Designing a minibinder against an HxlR-type helix-turn-helix protein

This site on the target, an HTH hxlR-type domain-containing protein, posed a problem of mixed chemistry. Its helices displayed leucines, valines and alanines among lysines, an arginine and acidic residues, so a binder had to cover a greasy surface while accommodating charges of both signs. All structures and outcomes here were computed, and each verdict reflects a prediction about the interface rather than a measured affinity.

Target sequence: MSPTHSDVTTDNPNPTPLERCTQAHREDPGIRAVHDRLGDKWSLLVIVELTHGPLRFRQLQHAVGGISQRMLTLTVRRLERDGLVHRTVYPTVPAQVDYRLTEMGASLTHLLKALADWSLEHRKDITQAQTDYDHTHPGRPVR

Starting binder, 65 residues: DDDDSSSFENFEELMDLFFRVLRALFRSGSISRSEWKRSLRSIYDYFKENGNEEGARFILRLINQ

Computed backbone of the complex, before any changes:
């Protein structure tokens, strides 16, 4: 089959069943937000560092560590848009701003704790299972 | 520039996240000191087994406090 490249449409108008499932999933804003935050290192680190209380931008940058000002700006904006972080502007000169978790944002820290506990508890069992599988399936790498 | 990467690049970054989670919850009073130290021992064991002597020393100092 020869693909035809037209002037305005390169989308696949007849997606396969898997492509259709993926398309529907990506279009759900709530599910997409959950997926994006769980896969975003900087978002998770910001959420965790705000768990104890509000921080100003530079305090947050220092607490997260290794994040650029540009990336932190984007990250807190995304978290604010998703309702996970609240930004407060104080009417001072110069204006002071702090960031804090919303109630929804704080609930994610407890889920991350559950994940940490599970991972630390089971890491050796997982390694053993991989070793056992590789012994019975040599030459069949799994990604 | 890799400082813009939003993905965990290695398992050490994931362990750092887990440590920060546990520290935040301990500081907020959501987990007990005994649970805190138990979790620290698990992280210490991981660092020792994987040759991260700097991480292991850091965690050991916290355990001994």
């Amino acid at each position: 089959m020869s693909p035809t490249h037209s002037d305005v449409t390169t989308d696949n108008p007849n997606p396969t069943p898997l492509e259709r499932c993926t398309q529907a999933h990506r279009e759900d804003p709530g599910i997409r937000a959950v997926h994006d935050r769980l896969g975003d290192k900087w978002s998770l680190l910001v959420i965790v560092e705000l768990t104890h209380g509000p921080l100003r931008f530079r305090q947050l940058q220092h607490a997260v560590g290794g994040i650029s000002q540009r990336m932190l700006t984007l990250t807190v904006r995304r978290l604010e848009r998703d309702g996970l972080v609240h930004r407060t502007v104080y009417p001072t000169v110069p204006a002071q701003v702090d960031y804090r978790l919303t109630e929804m944002g704080a609930s994610l820290t407890h889920l991350l704790k559950a994940l940490a506990d599970w991972s630390l508890e089971h890491r050796k069992d997982i390694t053993q299972a991989q070793t056992d599988y590789d012994h019975t399936h040599p030459g069949r790498p799994v990604r | 520039d890799d400082d813009d990467s939003s993905s965990f690049e290695n398992f050490e970054e994931l362990m750092d996240l887990f440590f920060r989670v546990l520290r935040a919850l301990f500081r907020s009073g959501s987990i007990s000191r005994s649970e805190w130290k138990r979790s620290l021992r698990s992280i210490y064991d991981y660092f020792k087994e994987n040759g991260n002597e700097e991480g292991a020393r850091f965690i050991l100092r916290l355990i001994n406090q």

In the starting model, the binder's N-terminal loop ran past target Lys41 and Trp42. Its first helix lay across the site, from target Leu44 and Glu49 to Lys113 and Leu120, and its second reached target Arg123 and Lys124. Each mutant was made from and compared with the baseline, the best design up to that point.

The mutant combining Arg20 to Lys with Glu35 to Ile was predicted to lower affinity. Binder Arg20, in the first helix, had formed a salt bridge with target Glu49 and hydrogen bonds to the backbone of target Ala63 and Val64, while binder Glu35, in the second helix, had paired with target Lys113. The mutant could not be placed reliably on the target. Lysine lacks arginine's spread of hydrogen bond donors and isoleucine has no charge, so either mutation could have been responsible.

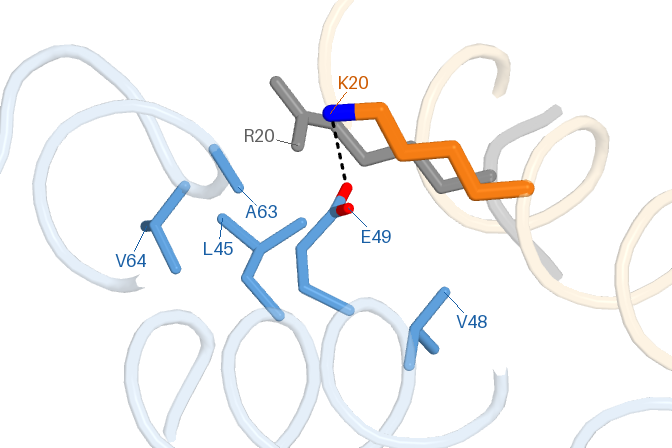
Binder Arg20 to Lys, with the old side chain in gray, the new one in orange and target Leu45, Val48, Glu49, Ala63 and Val64 in blue. These views use one predicted model apiece and draw its polar contacts as dashes; the text counts only contacts that most of the models share.

Carrying Arg23 to Ile, the design was expected to bind more weakly than the baseline. This first-helix arginine had also formed a salt bridge with target Glu49, whereas isoleucine only grazed target His52. Binder Arg20 picked up packing against target Leu45, but that apparently did not make up for the lost charge pair.

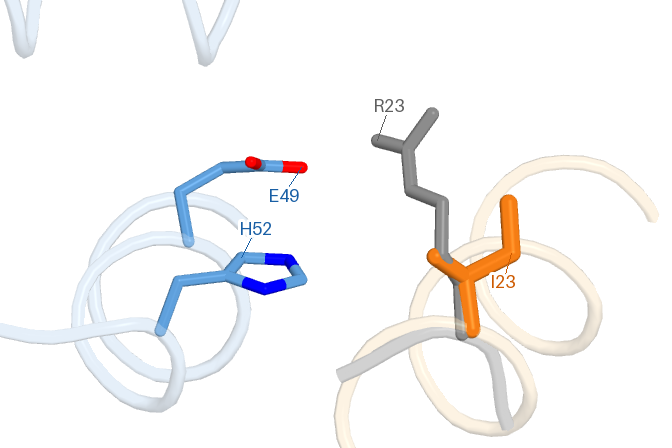
Binder Arg23 to Ile, beside target Glu49 and His52.

For Asp4 to Met together with Ser7 to Glu, the prediction was essentially no effect on binding. Both lay in the binder's N-terminal loop. Asp4 had no settled partner and methionine merely brushed target Trp42, while position 7 stayed at the fringe of target Lys41, forming no salt bridge despite its new charge. Neither mutation was kept.

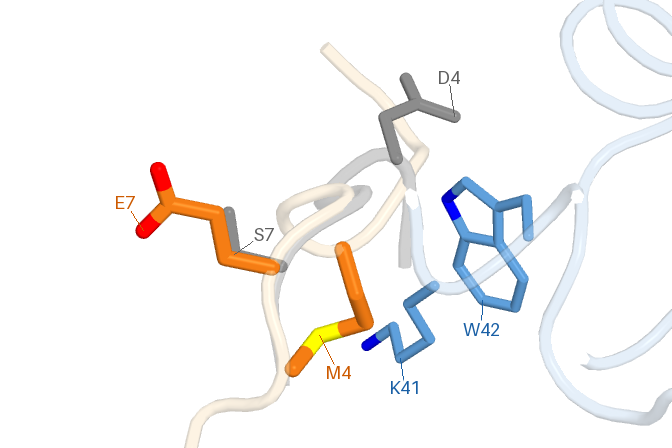
Binder Asp4 to Met and Ser7 to Glu near target Lys41 and Trp42, with the old binder laid onto the new pose.

The binder bearing Ser30 to Met performed like the baseline in the predictions. This loop residue between the first two helices made only glancing contact with target His110, before and after. The longer, greasier side chain seemed to find nothing to bury itself against.

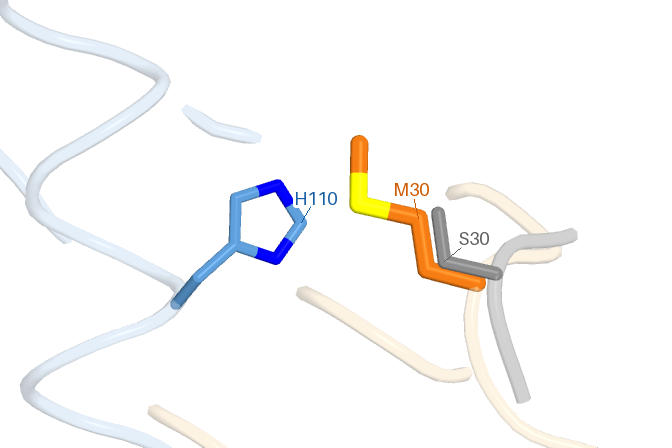
Binder Ser30 to Met, beside target His110.

Following Val21 to Gln, the complex showed impaired binding in the model. Valine, on the first helix, had nestled against target Val48, Leu112 and Lys113. Glutamine kept those neighbors and added a hydrogen bond to the backbone of Leu112, while binder Phe18 gained contact with target Leu120 and binder Ile43 lost it. Fitting a long polar side chain into this largely nonpolar spot probably cost more than the hydrogen bond returned.

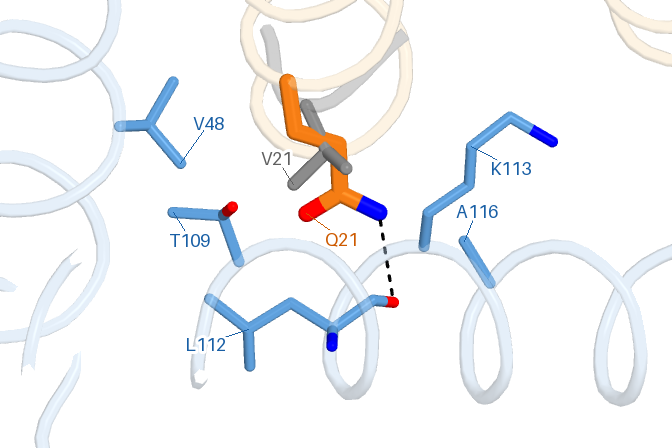
Binder Val21 to Gln, among target Val48, Thr109, Leu112, Lys113 and Ala116.

Glu35 to Trp was classed as sharply lowering predicted affinity. The binder's glutamate had bridged to target Lys113, though it also sat near the like charge of target Asp117. With tryptophan there was no trustworthy bound arrangement to inspect. Loss of the salt bridge, the bulk of the indole, or both presumably outweighed any relief from repulsion.

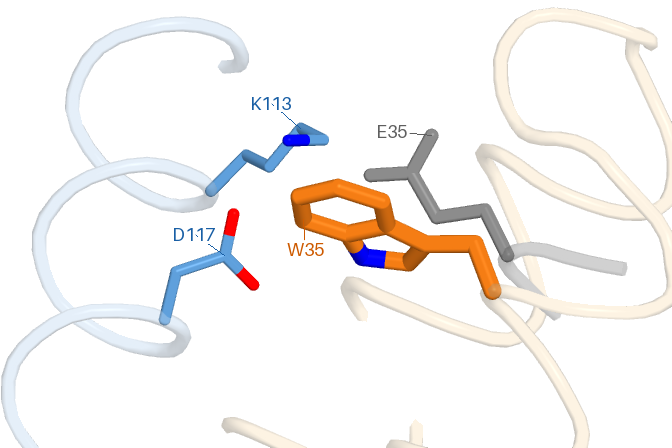
Binder Glu35 to Trp, with target Lys113 and Asp117.

With Phe8 to Leu and Glu13 to Pro, the design was predicted to be a weaker binder than the baseline. Phe8, in the loop, had rested against target Lys41 and Leu44, and Glu13, in the first helix, had paired with that lysine. Neither replacement held a lasting contact. The backbone hydrogen bonds from binder Ser5 to target Trp42 and binder Ser6 to target Lys41 also went, as did the packing of binder Ile43 on target Leu120. Proline may have disturbed the helix, but this mutant could not separate the two effects.

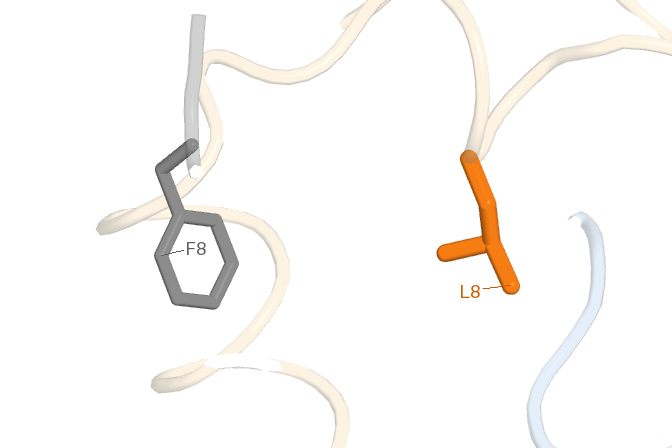
Binder Phe8 to Leu, with the old binder laid onto the new pose and no target residue close enough to be drawn.

The computed call on Phe8 to Trp plus Glu49 to Arg was reduced binding. Tryptophan preserved the packing against target Lys41 and Leu44. The binder's own Glu49, on the second helix, had formed salt bridges with target Arg123 and Lys124, and arginine replaced these with a positive charge close to Lys124. The charge reversal looked the likelier cause, although it was not tested alone.

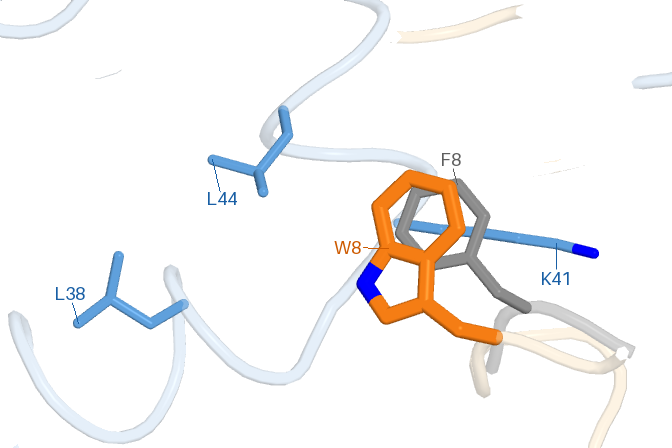
Binder Phe8 to Trp, with target Leu38, Lys41 and Leu44.

The binder bearing Asp4 to Tyr matched the baseline in predicted binding. The previously unengaged loop position gained a backbone hydrogen bond to target Trp42, while binder Ile43 slipped off target Leu120. These changes may have cancelled, or each may have mattered little. The starting design remained the baseline.

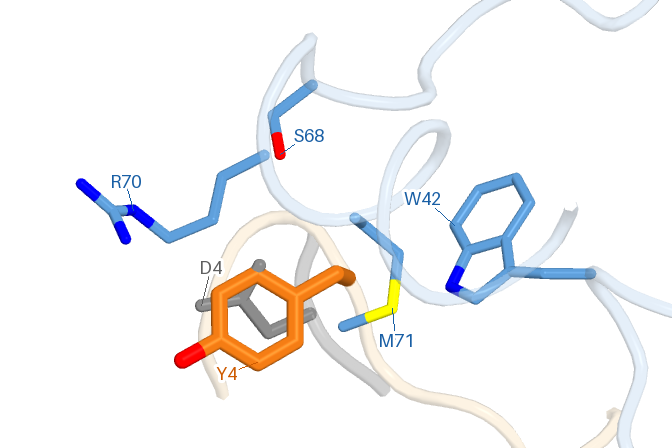
Binder Asp4 to Tyr, with target Trp42, Ser68, Arg70 and Met71.

After Asp3 to Ser and Asp45 to Glu, modelled binding was essentially unchanged. Loop position 3 had no stable contact with either side chain. On the second helix, Asp45 had skimmed target Arg123, and the longer glutamate skimmed Lys124 as well without forming a salt bridge to either.

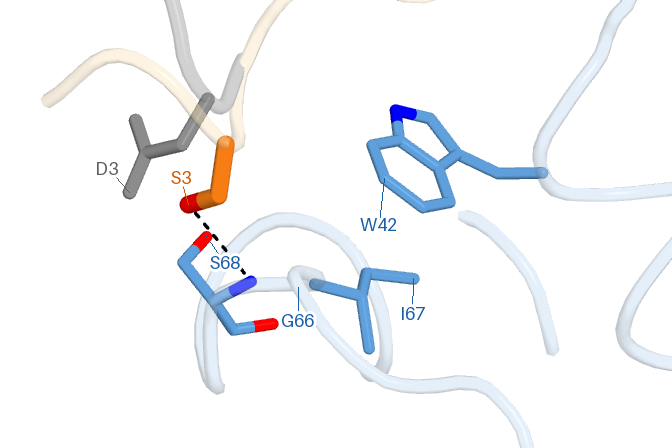
Binder Asp3 to Ser, with target Trp42, Gly66, Ile67 and Ser68.

The Arg20 to Glu mutant was rated far lower in predicted affinity, and it had no dependable docking position. The mutation put an acid where the binder's arginine had met target Glu49 and the backbone of Ala63 and Val64. A carboxylate would repel that glutamate and could not donate hydrogen bonds to backbone carbonyls, which plausibly explained the size of the loss.

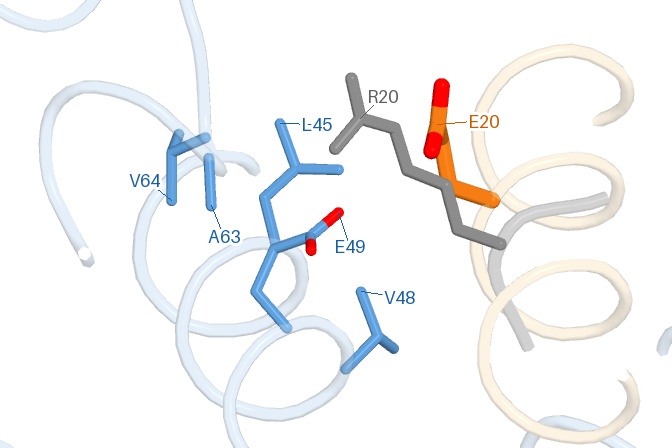
Binder Arg20 to Glu, with target Leu45, Val48, Glu49, Ala63 and Val64.

Carrying Ser42 to Arg and Glu49 to Asp, the design was expected to bind more strongly than the baseline. Both second-helix positions kept their partners: Arg42 lay against target Leu120 as serine had, and Asp49 retained the salt bridges to target Arg123 and Lys124. Binder Ser5 lost its backbone hydrogen bond to target Trp42. Arginine's long aliphatic stem might have covered the leucine better, but the contacts neither explained the gain nor assigned it to one mutation. Both were carried forward in the new baseline.

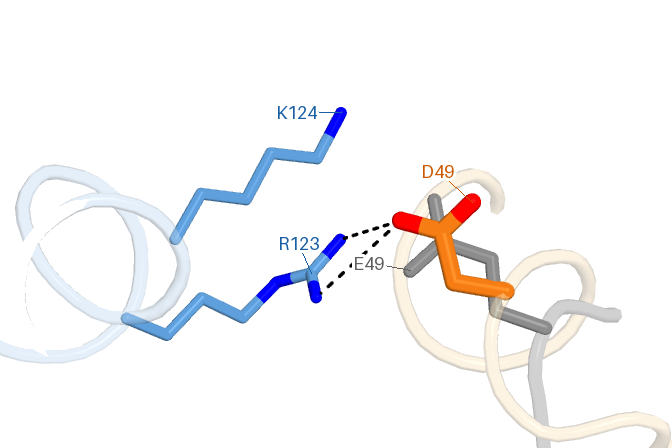
Binder Glu49 to Asp, beside target Arg123 and Lys124.

For Arg20 to Thr, the prediction was greatly reduced binding, and the model could not settle on a convincing complex. Threonine is neutral and too short to span target Glu49 and the backbone of Ala63 and Val64 as arginine had. Since a large loss occurred even without charge reversal, the arginine's own interactions seemed to be what mattered.

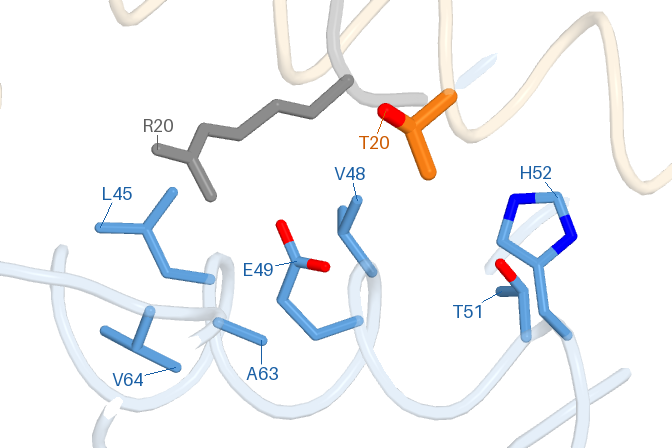
Binder Arg20 to Thr, with target residues including Glu49, His52, Ala63 and Val64.

The binder bearing Phe18 to Gly and Asp45 to Ala fell far short of the baseline in the predictions. From the first helix, the phenyl ring had covered target Leu115, Ala116 and Ser119, whereas glycine scarcely reached Ala116. Binder position 45 stayed in marginal contact with target Arg123. Glycine both removes packing surface and tends to destabilize helices, making it the more probable cause, though the pair was never separated.

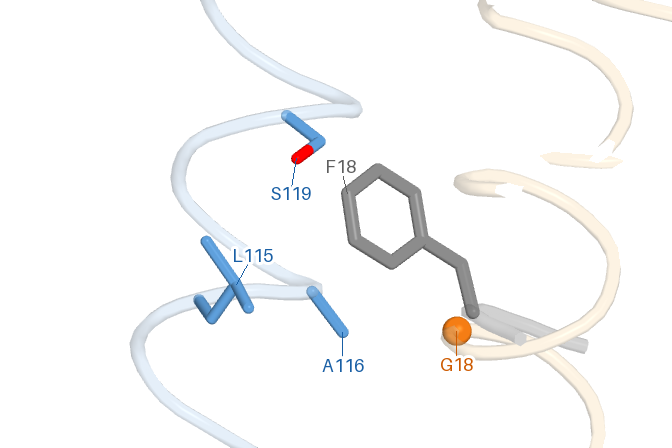
Binder Phe18 to Gly, with target Leu115, Ala116 and Ser119.

Following Asp4 to Tyr, now made on the baseline containing Arg42 and Asp49, the complex showed about the same computed binding. This time the tyrosine packed against target Trp42, where aspartate had made no steady contact. An extra contact so near the chain end may have earned too little to pay for ordering the loop, and the mutation was not retained.

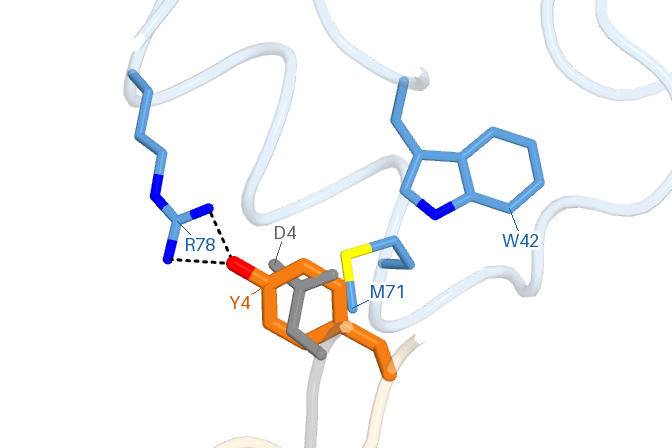
Binder Asp4 to Tyr, with target Trp42, Met71 and Arg78.

Phe8 to Tyr was predicted to preserve affinity. Yet the tyrosine did not maintain phenylalanine's packing against target Lys41 and Leu44, and binder Ser6 lost its backbone hydrogen bond with Lys41. The contacts did not explain why this was tolerated. Phenylalanine stayed in the baseline.

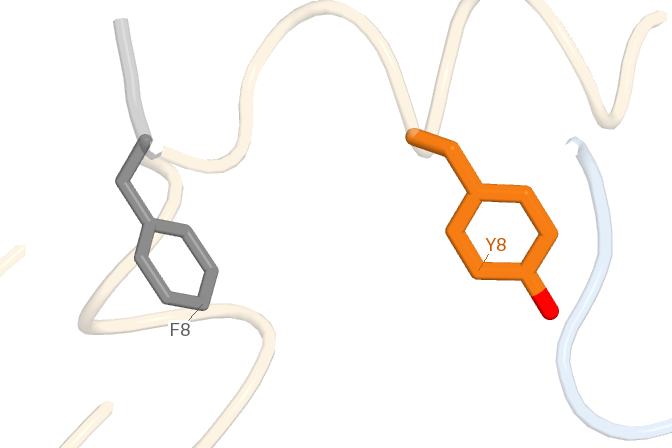
Binder Phe8 to Tyr, with the old binder superimposed on the new pose and no target residue near enough to be drawn.

With Phe8 to Leu alone, the design was expected to bind less well than the baseline. Leucine kept contact with target Lys41 but not Leu44. Elsewhere, binder Phe18 traded target Leu115 for Leu120, binder Leu25 reached target His110, and binder Arg42 formed a salt bridge with target Asp117. Set beside the tyrosine result, this hinted at a preference for an aromatic ring at position 8. Losing Leu44 could not be the whole reason, since tyrosine had lost it too.

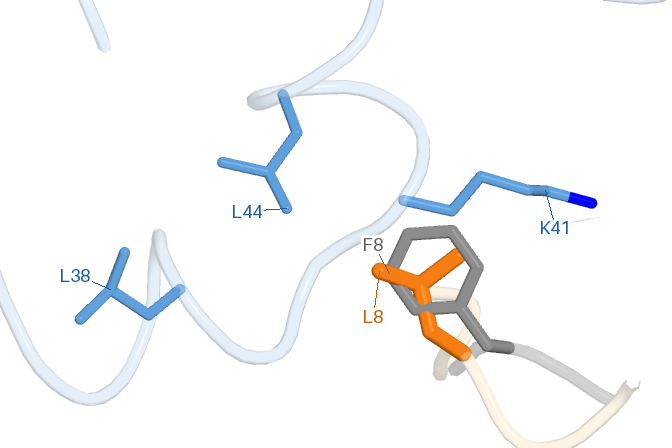
Binder Phe8 to Leu, with target Leu38, Lys41 and Leu44.

The computed call on Leu22 to Tyr was greatly enhanced binding. Leucine, on the first helix, had touched only target Lys113. Tyrosine kept that contact, extended over target Ala116 and Leu120, and hydrogen bonded to both the backbone and the side chain of target Asp117. Binder Phe18 again exchanged target Leu115 for Leu120. Tyrosine probably suited this mixed patch because its ring could cover nonpolar surface while its hydroxyl found polar partners. This mutant became the baseline.

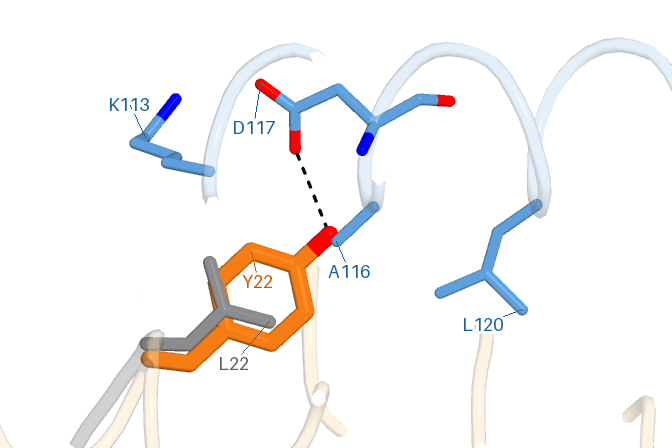
Binder Leu22 to Tyr, among target Lys113, Ala116, Asp117 and Leu120.

The binder bearing Ser7 to Glu and Val21 to Thr was predicted to perform like the baseline. Loop position 7 went from light contact with target Gly39 and Lys41 to a backbone hydrogen bond with Lys41. Threonine kept valine's packing against target Leu112 and Lys113 but lost Val48, and binder Leu17 gained contact with target Leu45. Threonine's valine-like shape may have made it easier to accommodate than glutamine, although the two mutations could also have offset each other. Neither was kept.

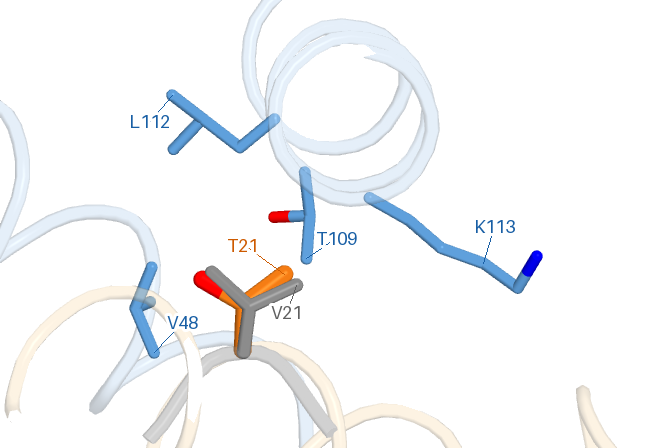
Binder Val21 to Thr, with target Val48, Thr109, Leu112 and Lys113.

The best design overall carried Leu22 to Tyr, Ser42 to Arg and Glu49 to Asp. It was predicted to bind far better than the starting design, and its interface was modelled with confidence.

Final binder: DDDDSSSFENFEELMDLFFRVYRALFRSGSISRSEWKRSLRRIYDYFKDNGNEEGARFILRLINQ

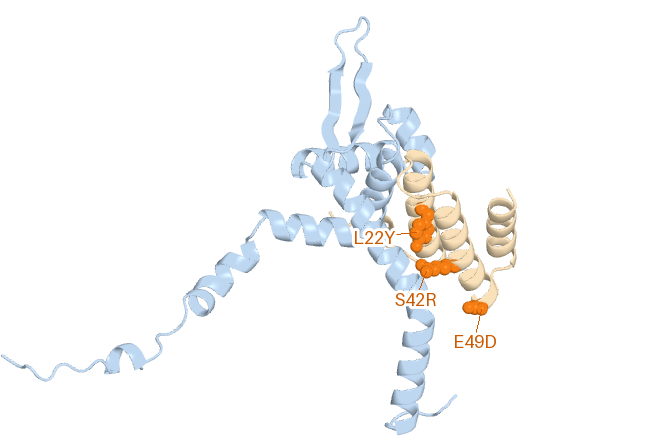
The whole final complex, with the target in pale blue, the binder in pale orange and the side chains that differ from the start as orange spheres.

Taken together, the predictions favored a binder whose first helix combined polar anchors with close packing. They favored arginine at binder position 20, reaching target Glu49 and the backbone of Ala63 and Val64, with another arginine at 23 sharing that glutamate. Position 21 suited a compact side chain such as valine, and position 22 a tyrosine that covered target Ala116 and Leu120 while hydrogen bonding to Asp117. A large hydrophobic residue such as phenylalanine at 18 also appeared important, on the evidence of a double mutant.

On the second helix, the predictions favored acids facing the target's bases, with binder Glu35 opposite Lys113 and binder Asp49 opposite Arg123 and Lys124, the aspartate having been tested only alongside Arg42. In the N-terminal loop they preferred phenylalanine or tyrosine to leucine at position 8, while the changes tried at binder positions 3, 4, 7 and 30 brought no gain. The things to avoid were replacing either first-helix arginine, putting bulky nonpolar or positive side chains in place of the paired acids, placing a long polar residue at 21 and, less certainly, introducing glycine or proline into the first helix.